# Nanobody design against an Actinomycetota deaminase

Target deaminase: MPFIRAWRYDVSQPVAHYSASYRAGDLLFVSGQLGLADGSLVEGVELQTAQALTNAQGVLMDHGLTLADVVKCTVFMTDIENFSTINSVYADAFGEHRPSRSAIAVKALPLGGLVEIEAIAHISSP

Starting nanobody (VHH), numbered sequentially along the chain: QVQLVESGGGLVQAGGSLRLSCAASGSISSFNSMGWYRQAPGKERELVAAITGSGLPAYADSVKGRFTISRDNAKNTVYLQMNSLKPEDTAVYYCNFRSRRSDSGYIEVDDYWGKGTPVTVSS

Here is the predicted structure of the unmutated complex.
């Protein structure tokens, strides 16, 4: 049977062999977000970082959560020299909130992305 | 104790506008997020708009481009400007302030809810 890939930005509808988010007890796991807007990567690492965080917040919103509920981030980048730029945008988005974090350079990201951000959030009440 | 008081609801014609306000009273810690939920009859309560402590807003898809959330930190007040209102926006609107701290790996979470302000949009 052929493998068919379909992408949707509706976090309630699985696109491939993974979900946009997954709840386990009091934790919500948010799949890695690329800097996609309207199906295309925005230009450059600064805008891709902002867009990835916006997309992550969109997934969180479907569960009544925001970036303020995130307890862990993992930040993937394709060039470690972009770290200071990525970090500046990341810090602006989180403000005084300081979730635990890993940041790592990887060989490549899907669709030629420059940055990808995954998150784990804590769900405080029903 | 913290109490939230919503105001600005009412009856409005489709295409009209309303501005909701929610002010916090009592002894108050800083808040990580402030937001607006709504509940239509027979439906589950849904998050409509939120703004984080850093000032980053987020909106449900159904209101994006029509609603604007803002905050006044000095007054501990959050606002929801609702434009181009539709009959499907009819609901009781509740504000929510959330205090969440995770310093040193400890999470302390307090949710504060208003009593609700009804909004009715007639066609």

The structures and outcomes below are computed predictions, and none has been checked by experiment.

## CDR3 and target Asp69

A58D+R100S makes the modelled interface far worse than that of the starting design. Binder Ala58, in CDR2, had rested against target Gln57 and Met61. Binder Arg100, in CDR3, had formed a salt bridge with target Asp69 and hydrogen bonds with His122. The variant has no reliable docking position, and either the added charge or the lost one could be responsible.

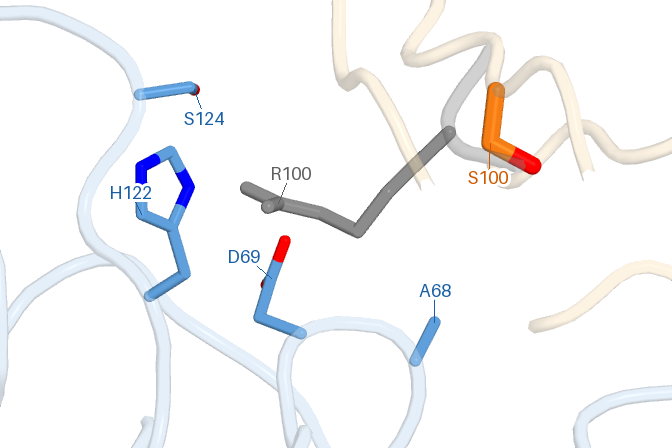
R100S overlaid on the earlier pose near target Asp69 and His122, with the old side chain gray, the new one orange and target residues blue. Dashes in these pictures mark polar contacts in a single prediction; only those that persist from model to model count as bonds in the text.

With R100D alone, the modelled interface deteriorates sharply, and the nanobody again cannot be placed with confidence. Aspartate is much shorter than arginine and would face target Asp69 with a like charge, so an attraction probably becomes a repulsion.

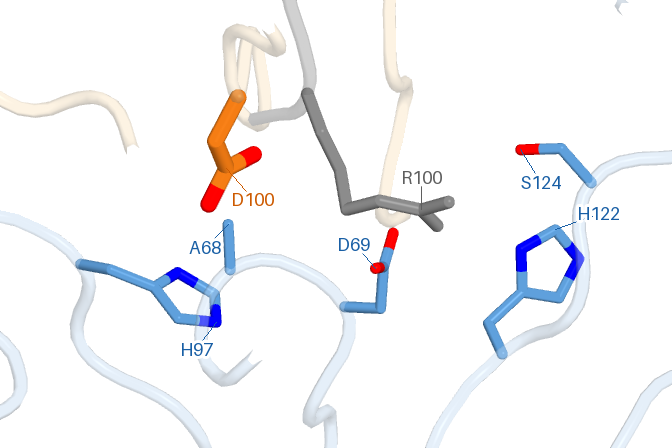
R100D with target Ala68, Asp69 and His122.

L56N+R98Y also brings a large deterioration. Binder Leu56, in CDR2, had only grazed target Gln57, Leu67 and Ala93, while binder Arg98 had its own salt bridge to Asp69. Neutral tyrosine cannot replace that ion pair, and asparagine is less hydrophobic than leucine. With no dependable pose, the two effects cannot be separated.

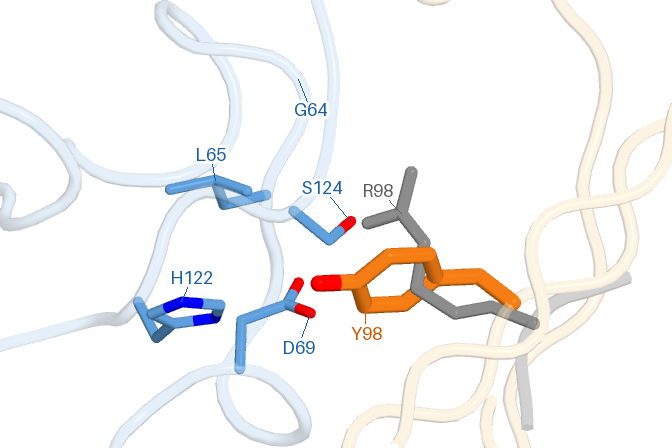
R98Y overlaid on the earlier pose near target Gly64 and Asp69.

Y59E+R100G leaves the modelled interface much poorer, without a settled pose. Binder Tyr59 had made only marginal contact with target Met61, whereas glycine at 100 removes the entire side chain that reached Asp69 and His122. That loss is the likelier cause, though the new glutamate may contribute.

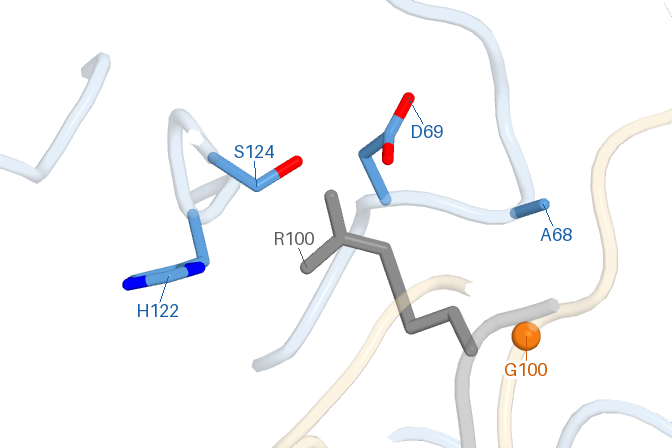
R100G with target Asp69, His122 and Ser124.

## CDR2 and CDR3 around the target's helices and strands

A58D by itself causes a steep decline in the modelled interface. The methyl group of binder Ala58 had fitted against Gln57 and Met61 on a target helix, and the variant no longer docks convincingly. A carboxylate is probably too bulky here, or too costly to shield from water beside methionine. This mutation alone is enough to account for the failure of A58D+R100S.

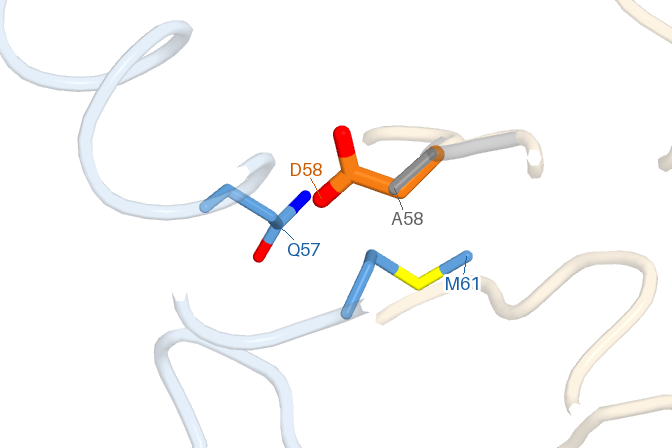
A58D overlaid on the earlier pose beside target Gln57 and Met61.

S102L+I107G makes the modelled interface deteriorate badly. Within CDR3, binder Ser102 had no consistent partner, but Ile107 had lain against His122 on a target strand. Glycine gives up that packing and may loosen the loop. This could explain the uncertain pose, although an effect of the leucine is not excluded.

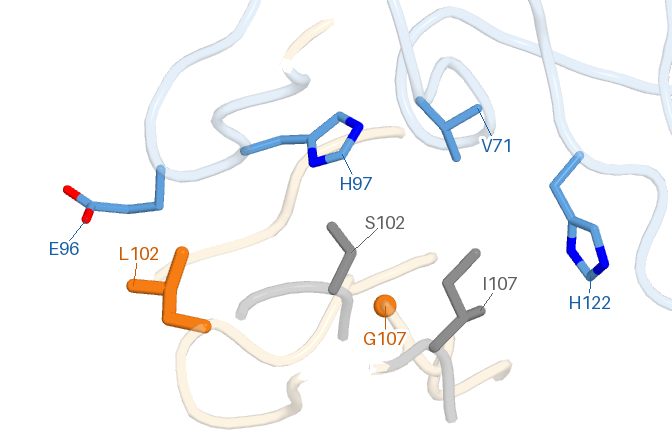
I107G and S102L with target Val71, His97 and His122.

For S54L, the result is a far weaker modelled interface. Binder Ser54, in CDR2, had hydrogen-bonded to the backbone of target Ala93, and the leucine variant has no trustworthy pose. Leucine lacks a hydroxyl and takes up more room, suggesting that this spot needs a small hydrogen-bond donor.

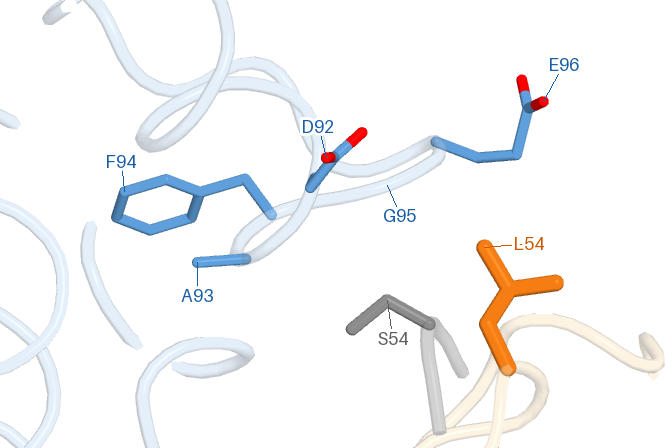
S54L overlaid on the earlier pose near target Asp92, Ala93 and Phe94.

R98H likewise produces a major deterioration, with no clear docking position. Histidine is shorter than arginine and mostly uncharged at neutral pH, so it probably cannot sustain the salt bridge from binder position 98 to target Asp69. None of the mutations so far is kept.

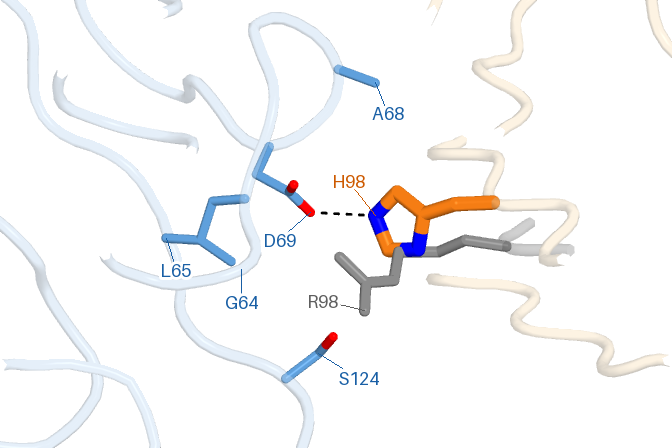
R98H with target Gly64, Asp69 and Ser124.

## The target's Thr66 loop and neighboring helices

With N32S+T52I+R100K, the modelled interface improves, and this variant becomes the best design so far. Binder position 32, in CDR1, brushes target Ala68 both before and after. In CDR2, Ile52 packs against target Thr66 and Ala68, which threonine had only skimmed. Binder Lys100 retains the Asp69 salt bridge and His122 hydrogen bonds and adds a hydrogen bond to target Ser124. Both the hydrophobic packing and the extra bond are plausible gains, but neither is tested alone.

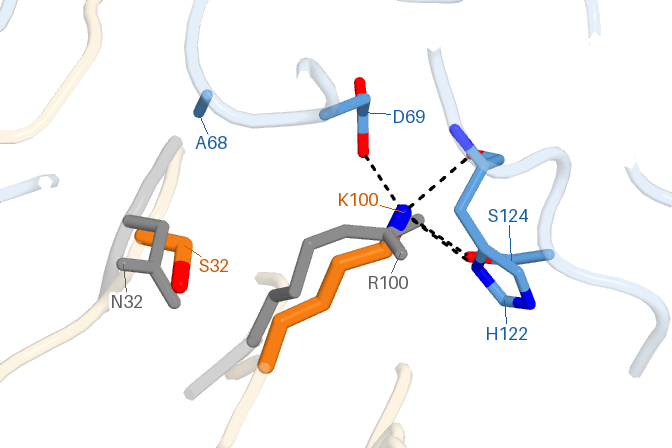
R100K and N32S with target Ala68, Asp69, His122 and Ser124.

A58G improves the modelled interface further and is carried forward. Binder Gly58 has less contact with target Gln57 and Met61 than alanine did, so the contacts do not explain the gain. Glycine may relieve crowding or let the CDR2 backbone settle closer to the helix, which would fit the poor result with aspartate.

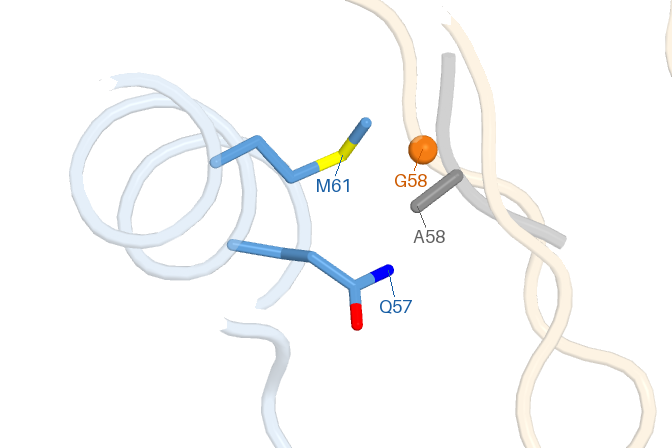
A58G beside target Gln57 and Met61.

S32H+A50M+S54V sets the modelled interface far behind the best design so far, and the pose becomes unreliable. Binder Ser32 had sat lightly against target Ala68, and binder Ala50 against Met61 and Thr66, so larger residues may not fit. Valine at binder position 54 also lacks the hydroxyl for bonding to target Ala93, as leucine did. Any of the three could contribute.

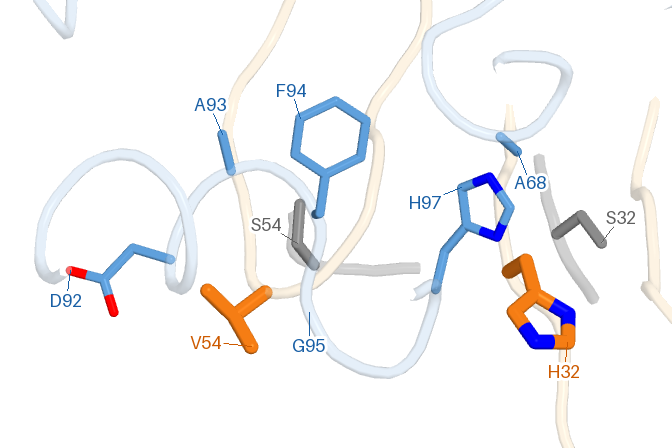
S54V and S32H with target Ala68, Ala93 and Phe94.

Under S33H+L56Y+Y59F, the modelled interface deteriorates, though less severely. Binder His33 turns a faint contact with target Thr66 into packing, and Phe59 stays as peripheral to Met61 as tyrosine was. Binder Leu56 had by now packed against target Ala93; tyrosine extends this to Gln57 and Leu67 and hydrogen-bonds to Thr54. Meanwhile, binder Lys100 loses its packing against Asp69. The new contacts may come at the cost of a shifted fit, but no single mutation can be blamed.

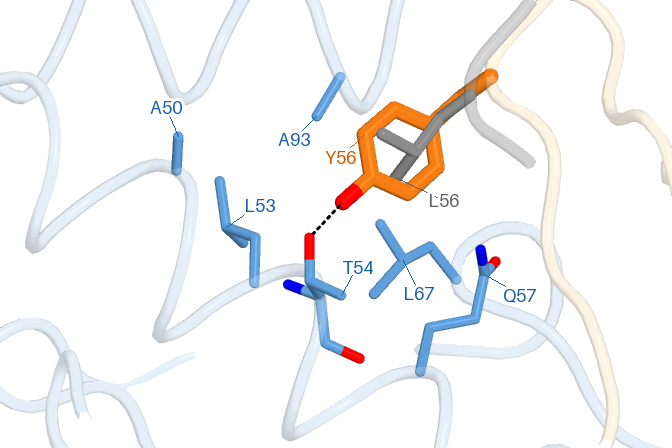
L56Y among target Thr54, Gln57, Leu67 and Ala93.

## Target Gly64, Ala93 and Met61

R98Y+I107N results in a much worse modelled interface. In the best design so far, binder Arg98 hydrogen-bonds to the backbone of target Gly64, and Ile107 lies against His122. The variant replaces both side chains and has no credible pose. Tyrosine may be unable to mimic arginine's hydrogen bonding, while asparagine offers less nonpolar surface than isoleucine.

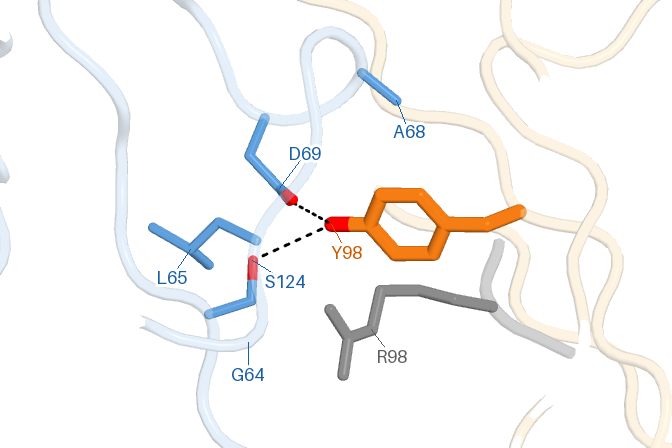
R98Y with target Gly64, Leu65 and Asp69.

The combination S54E+L56V degrades the modelled interface heavily. Binder Glu54 loses the serine's hydrogen bond to target Ala93 and finds no lasting replacement. Binder Val56 gives up the leucine's packing on Ala93 and merely grazes Gln57. A charged glutamate cannot donate a hydrogen bond to a backbone carbonyl, and valine appears too short, so both may weaken this edge of the interface.

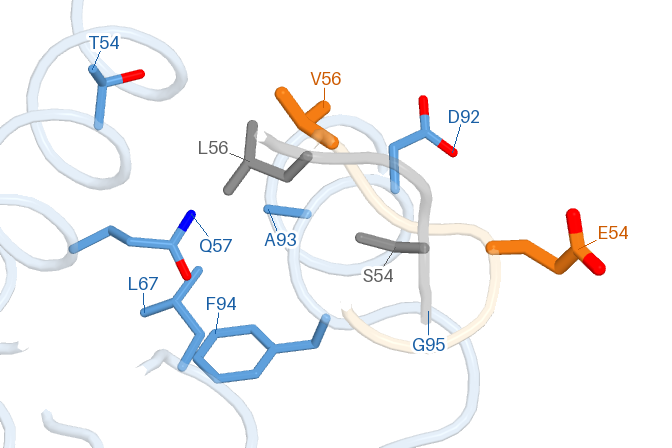
S54E and L56V with target Gln57, Leu67 and Ala93.

After G58R+Y59W, the modelled interface is far poorer and the docking position uncertain. Binder Gly58 and Tyr59 had both been in light contact with target Met61, and Gly58 also with Gln57. Arginine probably crowds the helix, consistent with the preference for glycine at 58, although the tryptophan's share is unknown.

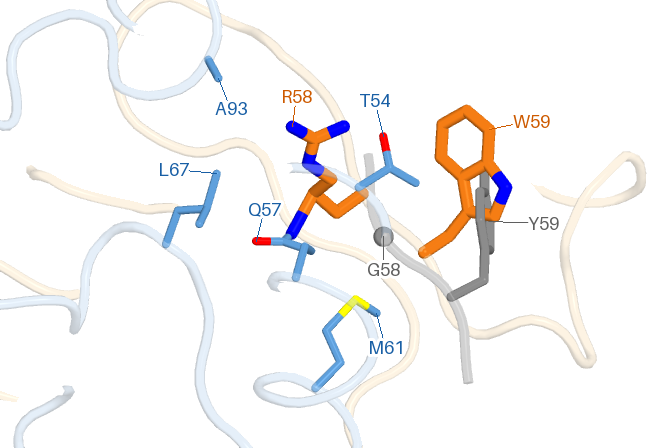
G58R and Y59W near target Gln57 and Met61.

## The patch around target Leu67 and the Ser124 edge

L56F+S102R improves the modelled interface and becomes the best design so far. Where binder Leu56 packed against target Ala93, phenylalanine also reaches Leu53, Thr54, Gln57 and Leu67, spreading its ring across a largely nonpolar patch. Binder Arg102, like the serine before it, has no persistent partner. The ring is thus the likelier source of the gain, though a longer-range effect of the added charge is possible.

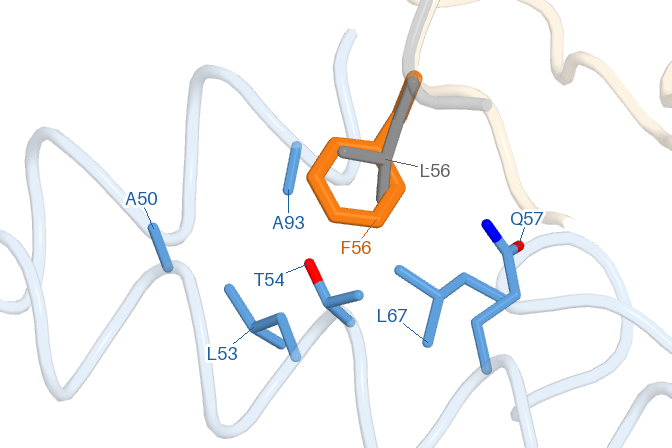
L56F among target Leu53, Thr54, Gln57, Leu67 and Ala93.

S104G+V109T+D110S leaves the modelled interface essentially unchanged and is not adopted. Binder positions 104 and 110, in CDR3, have no regular target contact before or after. Binder Thr109 trades the valine's packing on target Ser124 for a hydrogen bond, while Lys100 loses packing against His122. These small gains and losses may cancel.

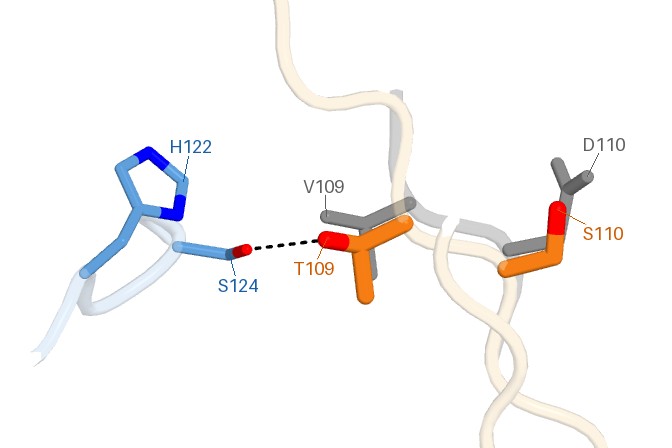
V109T and D110S with target His122 and Ser124.

With I52V+F56Y+R98A, the modelled interface deteriorates greatly and no firm pose remains. Valine shortens the binder side chain that packed against target Thr66 and Ala68, and tyrosine adds a hydroxyl to the ring in the Leu67 patch. Alanine removes the links from binder Arg98 to target Gly64 and Asp69. Since R98H alone was very damaging, losing the arginine is the leading suspect.

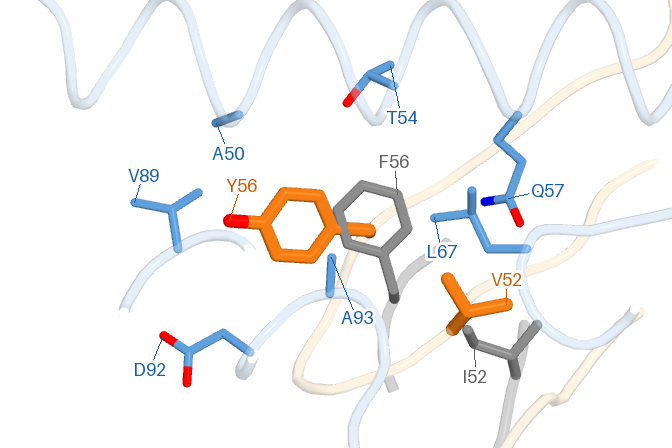
F56Y and I52V with target Thr54, Gln57, Leu67 and Ala93.

## The whole interface

The best design overall carries N32S+T52I+L56F+A58G+R100K+S102R. Its modelled interface is far better than the starting one and is predicted with confidence.

Final nanobody: QVQLVESGGGLVQAGGSLRLSCAASGSISSFSSMGWYRQAPGKERELVAAIIGSGFPGYADSVKGRFTISRDNAKNTVYLQMNSLKPEDTAVYYCNFRSKRRDSGYIEVDDYWGKGTPVTVSS

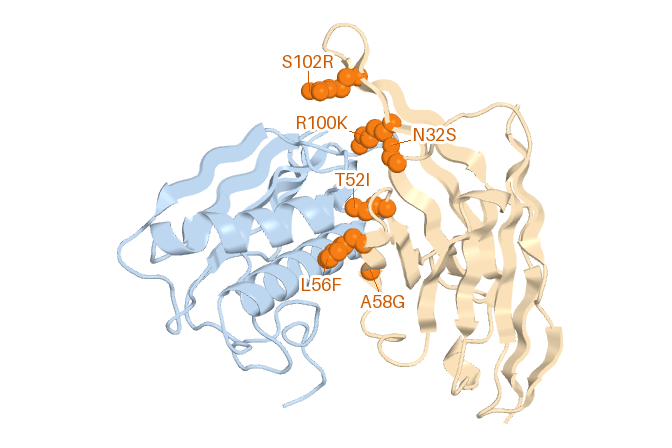
The final complex, with the target pale blue, the binder pale orange and side chains that differ from the start shown as orange spheres.

The predictions favor two long, positively charged binder side chains at target Asp69. Arg98 also bonds to the Gly64 backbone, and position 100 reaches His122, with lysine adding Ser124. Every variant that removes either charge fares much worse. Nearby, the best design keeps binder Ile107 against target His122 and Val109 against Ser124, although a variant with threonine at 109 does about as well.

In CDR2, the predictions favor a close match of size and polarity. Binder Ser54 supplies a small donor for the backbone of target Ala93, and Gly58 leaves room beside Gln57 and Met61. Ile52 covers target Thr66 and Ala68, and Phe56 fills the patch around Leu53, Leu67 and Ala93, though both arrived alongside other mutations. The unmutated contacts complete the interface: binder Tyr37 bonds to the backbone of target Gly64, Leu47 and Ala50 pack against target Met61, and the Pro57 backbone bonds to target Gln57.

The predictions argue against acidic or neutral residues facing target Asp69, larger replacements for binder Ser54, and bulk or charge at binder position 58. With less certainty, they also disfavor shorter or more polar side chains at binder positions 56 and 107.